# Nanobody variants against a Fido domain-containing protein

An aspartate on a helix of the target, a Fido domain-containing protein from the Sinorhizobium/Ensifer group, forms hydrogen bonds with both backbone and side-chain atoms of the starting nanobody's CDR2 loop. All structures and binding changes described here are computed predictions, not measurements.

Target sequence: MKPISFDALVQAHDLTIKRHGGLPGIRDEGAIRGAIARPVNVALYEDDVTAGRLAAAVCVGIAKAYGFTDGNKRAALFALAMQLLILGFKLDASQKDTRDVIWAVADGNIGEAELAVWVDAHLLPTDH

Starting nanobody: QVQLVESGGGLVQAGGSLRLSCAASGFTFSIAWSGWYRQAPGKQRELVAAIFSGGSTVYADFVKGRFTISRGNAKNTVYLQMNSLSVEDTAVYYCATAIYLSPEDDHEDYWGQGTQVTVSS

Predicted structure:
Amino acid sequence: MKPISFDALVQAHDLTIKRHGGLPGIRDEGAIRGAIARPVNVALYEDDVTAGRLAAAVCVGIAKAYGFTDGNKRAALFALAMQLLILGFKLDASQKDTRDVIWAVADGNIGEAELAVWVDAHLLPTDH
Amino acid sequence: QVQLVESGGGLVQAGGSLRLSCAASGFTFSIAWSGWYRQAPGKQRELVAAIFSGGSTVYADFVKGRFTISRGNAKNTVYLQMNSLSVEDTAVYYCATAIYLSPEDDHEDYWGQGTQVTVSS
């Protein structure tokens, strides 16, 4: 089970701040690295783990860590997509719904387990 | 001002069905998502189901295919069809709706007053 790259996530975050605004920078690097490690821990301790479960773990971790000054919800979206790509998938859902689902998760309206099931229902293999 | 009005609750015997409705009014922007939550006495409020503007849906694990969320776009109404009800489904059911405040994806969550569902054995 391979986690997403910290440097790649930070780069994606920097680009989204430039594009959409907000204050740049990292508030808590340890919180971000801890969130990135969440799927590794899920894979070690849970049986029959799905791609959606793993992607949801890092997504929720980033959204709730407050590790970036601004743009934590957008960083969570990138983390979800990046983790899925490592697992051999991309998301087969509209950008609007994907964003609204992740925002609902970040706001506490939808839980991590529900996100995992939603992701699993919208997987598209990247190979071929 | 945004108002959400739930209806369709009541008393039903185990194994029975109910349809909940939620009518939303008083907003100028579009709905991002709508959902149903429930709260039993002494328990925390929990998600039951949500439907997003693009049509995708989310269900809590305990639903197990028994409930269906749907939306009547022309009427700003969301429904929860509840089948195969058991005593454990007894709770106050709340409608929730996220409404965009601006095109930049800011939105605010609104809640109804709740409707009681009671399932008797």

Numbering is sequential along each chain and follows no antibody scheme. The aspartate is target D97, and its partners are binder G54 and S56. Nearby, binder F52 rests against target D100, V101 and I110, and binder V58 against target E114 and W118. Binder W33 and Y37 meet target N109, while CDR3 reaches target K96, R99, D100, W103 and N109.

## Mutant 1: S56A and Y100F

S56A with Y100F, set against the starting design, leaves a large predicted binding advantage with the start. Originally, binder S56 hydrogen-bonds to target D97 and W118, and binder Y100 to target K96 and D100. Each change removes a hydroxyl, which could explain the loss, but the mutant cannot be placed reliably on the target and neither change can be singled out.

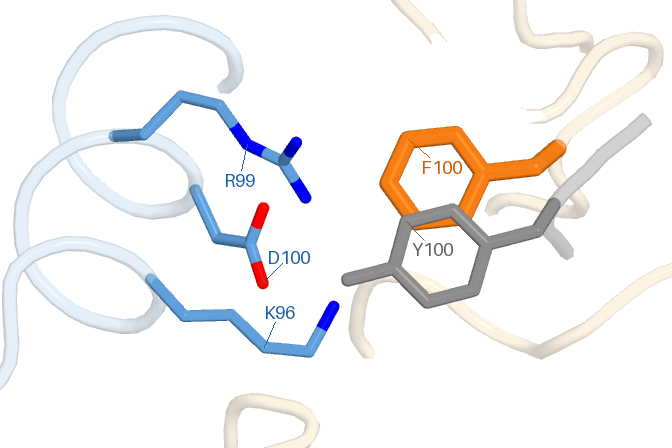
Binder Y100F beside target K96, R99 and D100, with the old side chain in gray, the new one in orange and target residues in blue. Dashes in these pictures mark polar contacts in a single prediction; only those that persist from model to model count as bonds in the text.

## Mutant 2: Y59P and Y100F

Y59P with Y100F amounts to a large loss for predicted binding. Binder Y59 only grazes target E114, but proline could distort the backbone next to V58. Phenylalanine again lacks the hydroxyl that Y100 offers target K96 and D100. No dependable model of the complex emerges, and either change may be responsible.

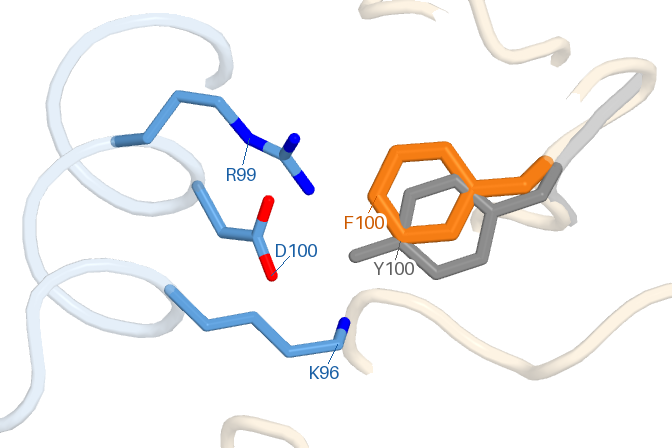
Binder Y100F with target K96, R99 and D100.

## Mutant 3: G55L

Against the starting design, the G55L mutant loses heavily on predicted affinity. Binder G55 sits in the CDR2 turn, just brushing target D97, and the leucine version has no reliable bound position. Glycine fits tight spaces and adopts backbone angles that other residues resist, so leucine probably crowds or strains the turn.

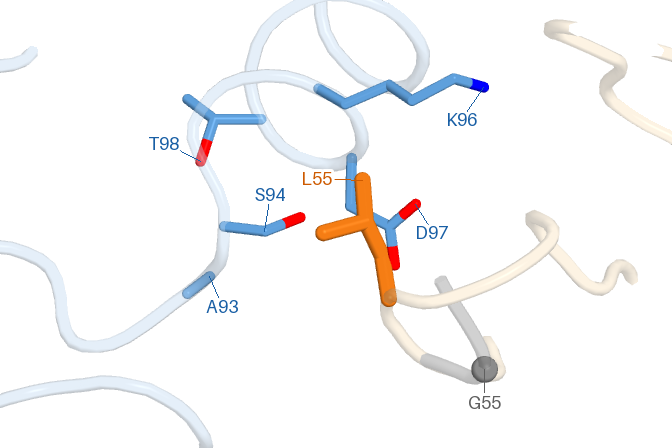
Binder G55L laid onto the earlier design's pose, near target S94, K96, D97 and T98.

## Mutant 4: S53G and D105T

Next to the starting design, the mutant carrying S53G and D105T is predicted to bind worse. Binder position 53 gives up its hydrogen bond to target K96 and is left with a marginal contact to target D97. In CDR3, neutral threonine hardly reaches target R99, with which D105 forms a salt bridge. Either lost interaction could contribute.

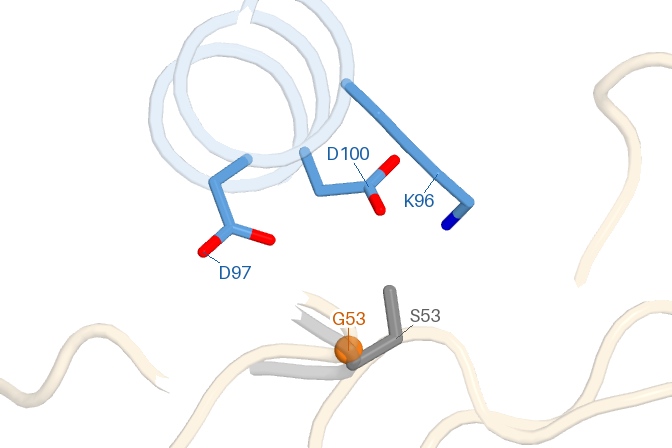
Binder S53G with target K96, D97 and D100.

## Mutant 5: G54P and G55E

Following G54P and G55E, the complex shows severely impaired predicted binding. The backbone of binder G54 hydrogen-bonds to target D97, and proline has no amide hydrogen to donate. Glutamate in place of G55 would also bring negative charge near that aspartate. Both explanations are inferences, since the mutant's placement is uncertain.

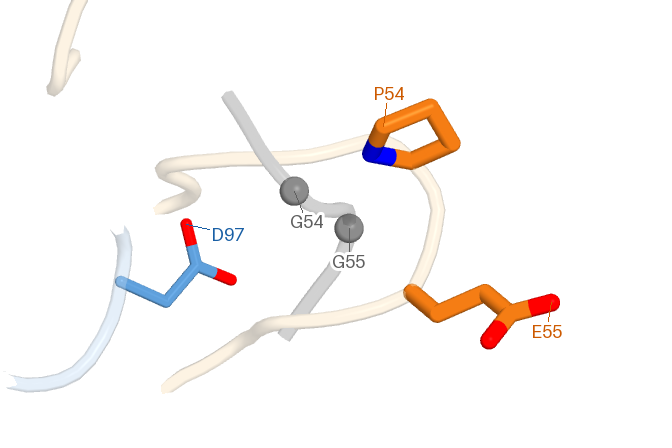
Binder G54P and G55E laid onto the earlier design's pose, beside target D97.

## Mutant 6: V58W

V58W versus the starting design comes out strongly in favor of the start for predicted binding. Binder V58 lies against target E114 and W118, whereas the tryptophan mutant yields no trustworthy complex. The indole ring may simply be too large for the space beside this target helix.

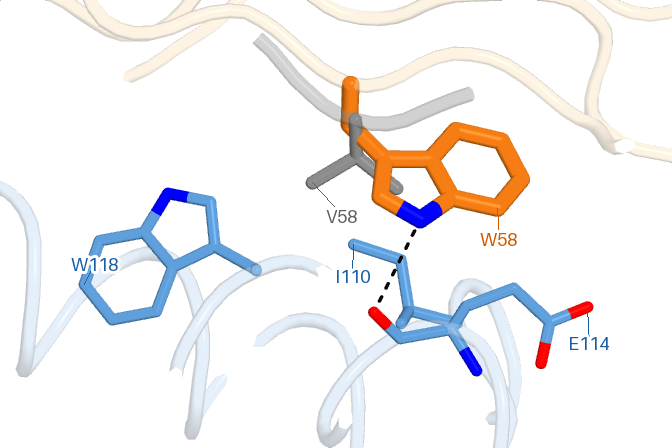
Binder V58W with target I110, E114 and W118.

## Mutant 7: S30G and V58I

S30G with V58I is a gain for predicted binding. Isoleucine keeps valine's contacts with target E114 and W118 and also reaches target I110. Binder position 30, in CDR1, has no stable target contact before or after. The extra hydrophobic packing is a plausible cause, although the changes are not tested separately. The gain comes even though binder S53 and Y100 lose their hydrogen bonds to target K96. Both changes are carried forward.

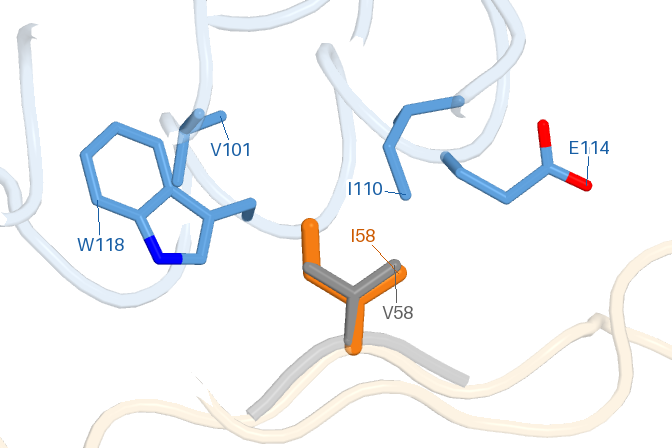
Binder V58I with target V101, I110, E114 and W118.

## Mutant 8: S102R

Against the best design so far, the S102R mutant roughly ties on predicted affinity. Neither serine nor arginine at this CDR3 position engages the target consistently. Elsewhere, binder G55 gains a backbone hydrogen bond to target D97, while binder Y100 loses its packing against target D100, shifts that may offset each other. The design from mutant 7 stays in place.

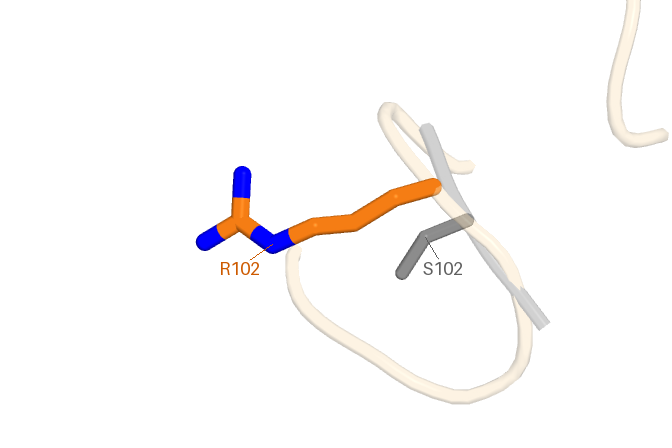
Binder S102R, with no target residue close enough to be drawn.

## Mutant 9: D109S

Next to the best design so far, the D109S mutant is predicted to bind better. Binder D109, in CDR3, hydrogen-bonds to target N109 but also sits near the negative charge of target D107. Serine is neutral and only skims target N109. Relief from charge repulsion appears to outweigh the lost hydrogen bond, and D109S is carried forward.

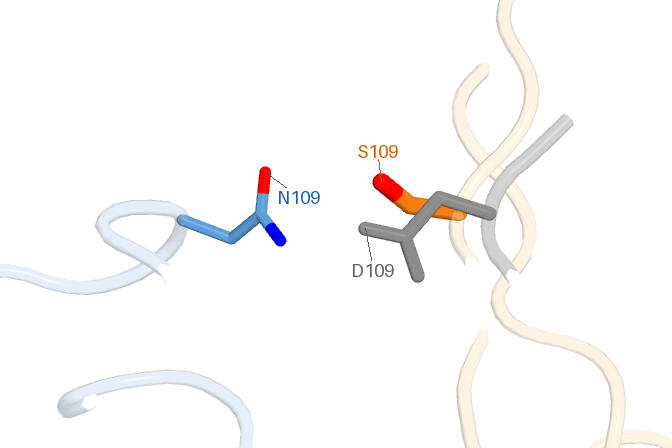
Binder D109S beside target N109.

## Mutant 10: G54D

Following G54D, modelled binding is greatly impaired. Binder G54 presents its backbone to target D97, and with aspartate there the complex has no reliable arrangement. The new carboxylate would probably repel D97, and a side chain of any kind may disturb the turn, which would also fit the result for the mutant containing G54P.

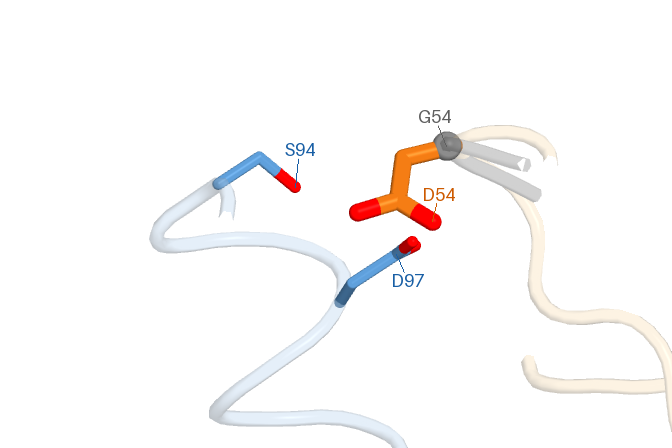
Binder G54D laid onto the earlier design's pose, near target S94 and D97.

## Mutant 11: S53E and G55L

S53E with G55L, compared with the best design so far, is at a large disadvantage in predicted binding. Beforehand, binder S53 lightly touches target K96, D97 and D100, and the G55 backbone hydrogen-bonds to D97. The mutant's own contacts cannot be assigned with confidence. Glutamate would approach the target's aspartates, but G55L, already damaging alone in the starting design, may be enough to explain the result.

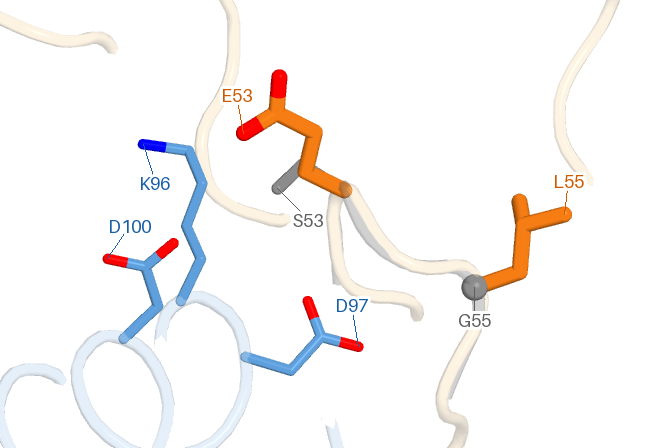
Binder S53E and G55L with target K96, D97 and D100.

## Mutant 12: S56Y and H107Y

S56Y with H107Y is a large loss for computed binding. Tyrosine at binder position 56 leans on target W118 and H122, replacing serine's hydrogen bonds to D97 and W118. Binder G54 also loses its bond to target D97, and binder I58 its packing against W118, suggesting that the bulky ring displaces CDR2. Binder Y107 stays against target W103 and adds hydrogen bonds to the backbone of target D100 and A104, while binder F52 gains contact with A104. These additions apparently fail to compensate.

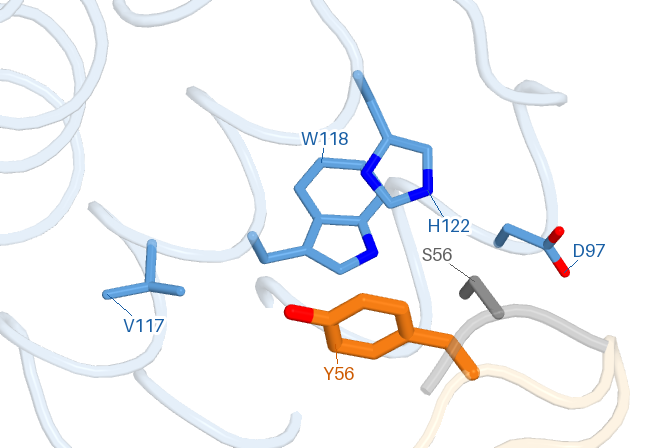
Binder S56Y with target D97, V117, W118 and H122.

## Mutant 13: S56A and Y100F

Against the best design so far, the mutant with S56A and Y100F loses by a wide margin on predicted affinity. Here binder S56 still hydrogen-bonds to target D97 and W118, and binder Y100 to target D100. As in mutant 1, removing both hydroxyls leaves no credible bound model, so the changes adopted since then do not seem to make the pair dispensable.

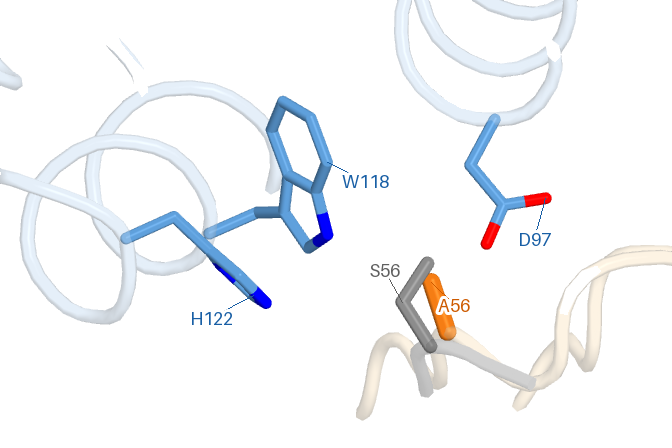
Binder S56A with target D97, W118 and H122.

## Mutant 14: S102R and P103N

Next to the best design so far, the mutant with S102R and P103N is expected to bind better. Neither binder position holds a steady target contact before or after, so direct contacts do not explain the gain. Binder H107, however, now rests against target D100 and hydrogen-bonds to it. Replacing the rigid proline may let CDR3 settle differently. S102R alone is neutral in an earlier background, which points toward P103N or the combination. Both changes are carried forward.

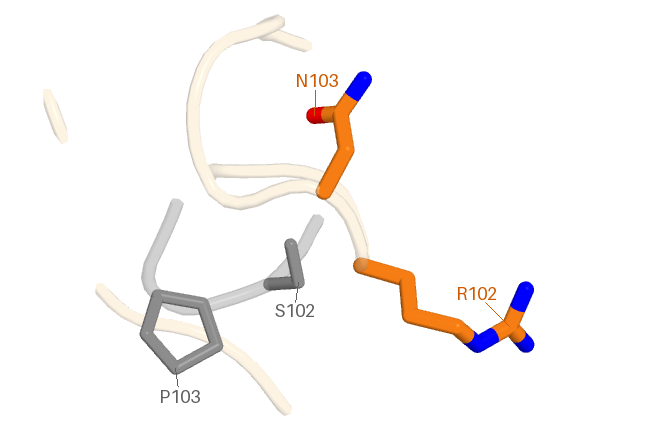
Binder S102R and P103N, with no target residue close enough to be drawn.

## Mutant 15: Y100H

Following Y100H, the complex shows impaired predicted binding. Binder Y100 lies across target K96 and D100 and hydrogen-bonds to the latter. Histidine trades these contacts for a hydrogen bond to K96. Its smaller ring probably cannot both cover this stretch of helix and reach the aspartate.

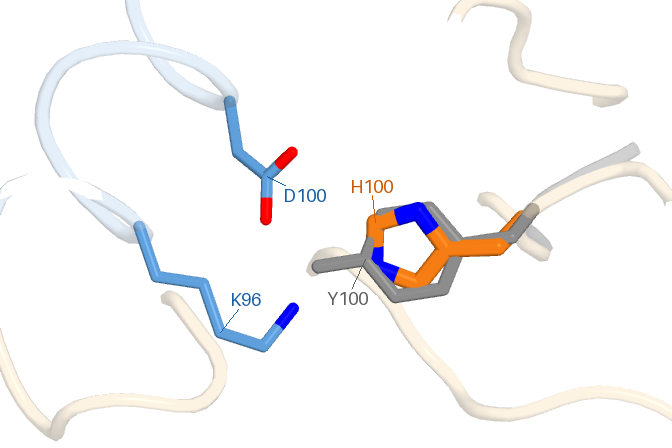
Binder Y100H with target K96 and D100.

## Mutant 16: S53K and Y100D

S53K with Y100D, set against the best design so far, leaves that design far ahead in predicted binding. Aspartate at binder position 100 removes the ring that covers target K96 and D100 and would put like charges together. Lysine may be too long for the space S53 occupies beside target K96, D97 and D100, and could repel K96. The mutant has no well-defined bound position, and the effects cannot be separated.

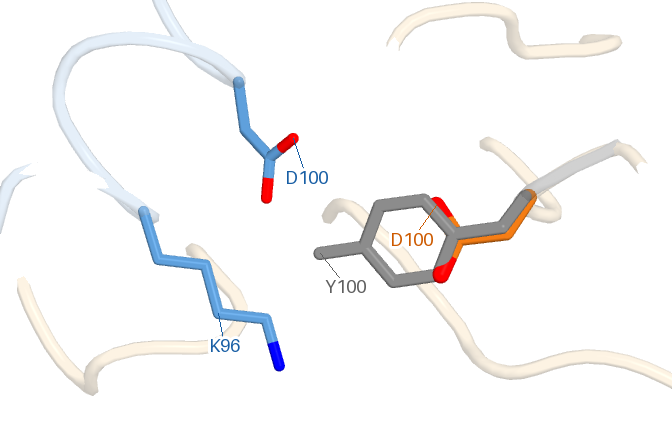
Binder Y100D laid onto the earlier design's pose, beside target K96 and D100.

## Mutant 17: D105G and H107Y

D105G with H107Y is a loss for predicted binding. Binder D105 now forms salt bridges with target R74 and R99 and a backbone hydrogen bond to target W103, none of which glycine retains. Tyrosine at binder position 107 keeps histidine's packing against target D100 and W103, and its hydrogen bonds go to the backbone of target D100 and A104. Lost charge pairing is a likely cause, consistent with mutant 4, although H107Y is never tested alone.

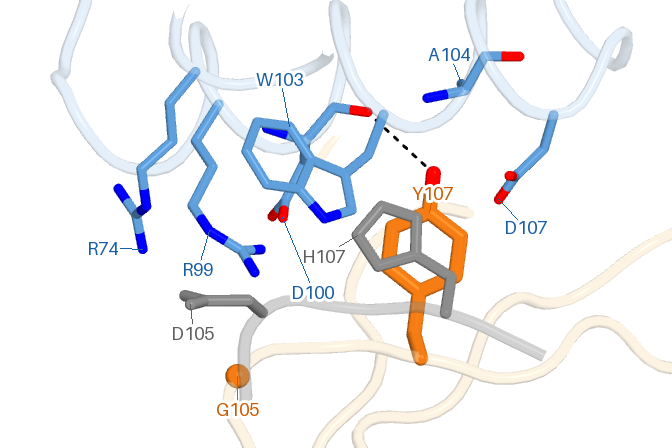
Binder D105G and H107Y with target R74, R99, D100, W103 and A104.

## The best design and what the target favors

The best design overall is mutant 14, which carries S30G, V58I, S102R, P103N and D109S. It is predicted to bind far better than the start, and its interface is modelled with confidence.

Final sequence: QVQLVESGGGLVQAGGSLRLSCAASGFTFGIAWSGWYRQAPGKQRELVAAIFSGGSTIYADFVKGRFTISRGNAKNTVYLQMNSLSVEDTAVYYCATAIYLRNEDDHESYWGQGTQVTVSS

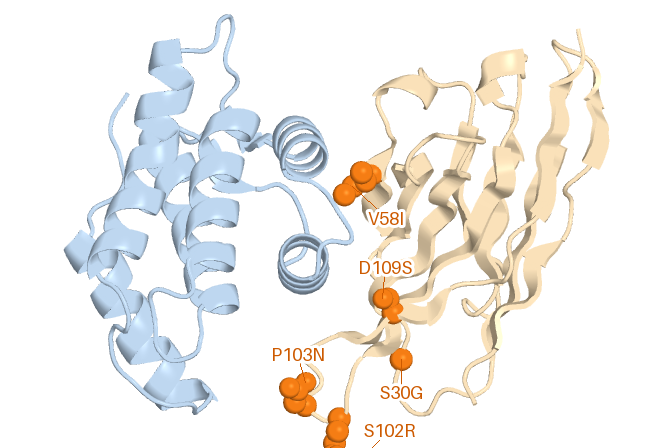
The whole final complex, with the target in pale blue, the binder in pale orange and side chains that differ from the start as orange spheres.

The predictions favor a compact CDR2 turn around target D97, with glycines at binder positions 54 and 55 offering their backbones and a small hydroxyl side chain at 56 linking target D97 and W118. Binder position 58 suits a medium, branched hydrophobic residue that spans target I110, E114 and W118. Binder F52 covers target D100 and V101, and binder W33 and Y37 engage target N109, though these positions are never varied.

In CDR3, the predictions favor tyrosine at binder position 100 against target K96 and D100, an acid at 105 facing target R74 and R99, and histidine at 107 against target D100 and W103. Binder D106 adds a salt bridge to target K73. Residues without direct contacts, such as binder 102 and 103, may help by shaping the loop.

The predictions disfavor bulk or proline in the CDR2 turn, tryptophan at binder position 58, and removing the hydroxyls of binder S56 and Y100 together. They favor negative charge where it faces the target's arginines, and neutral residues at binder positions 54 and 109, beside target D97 and D107.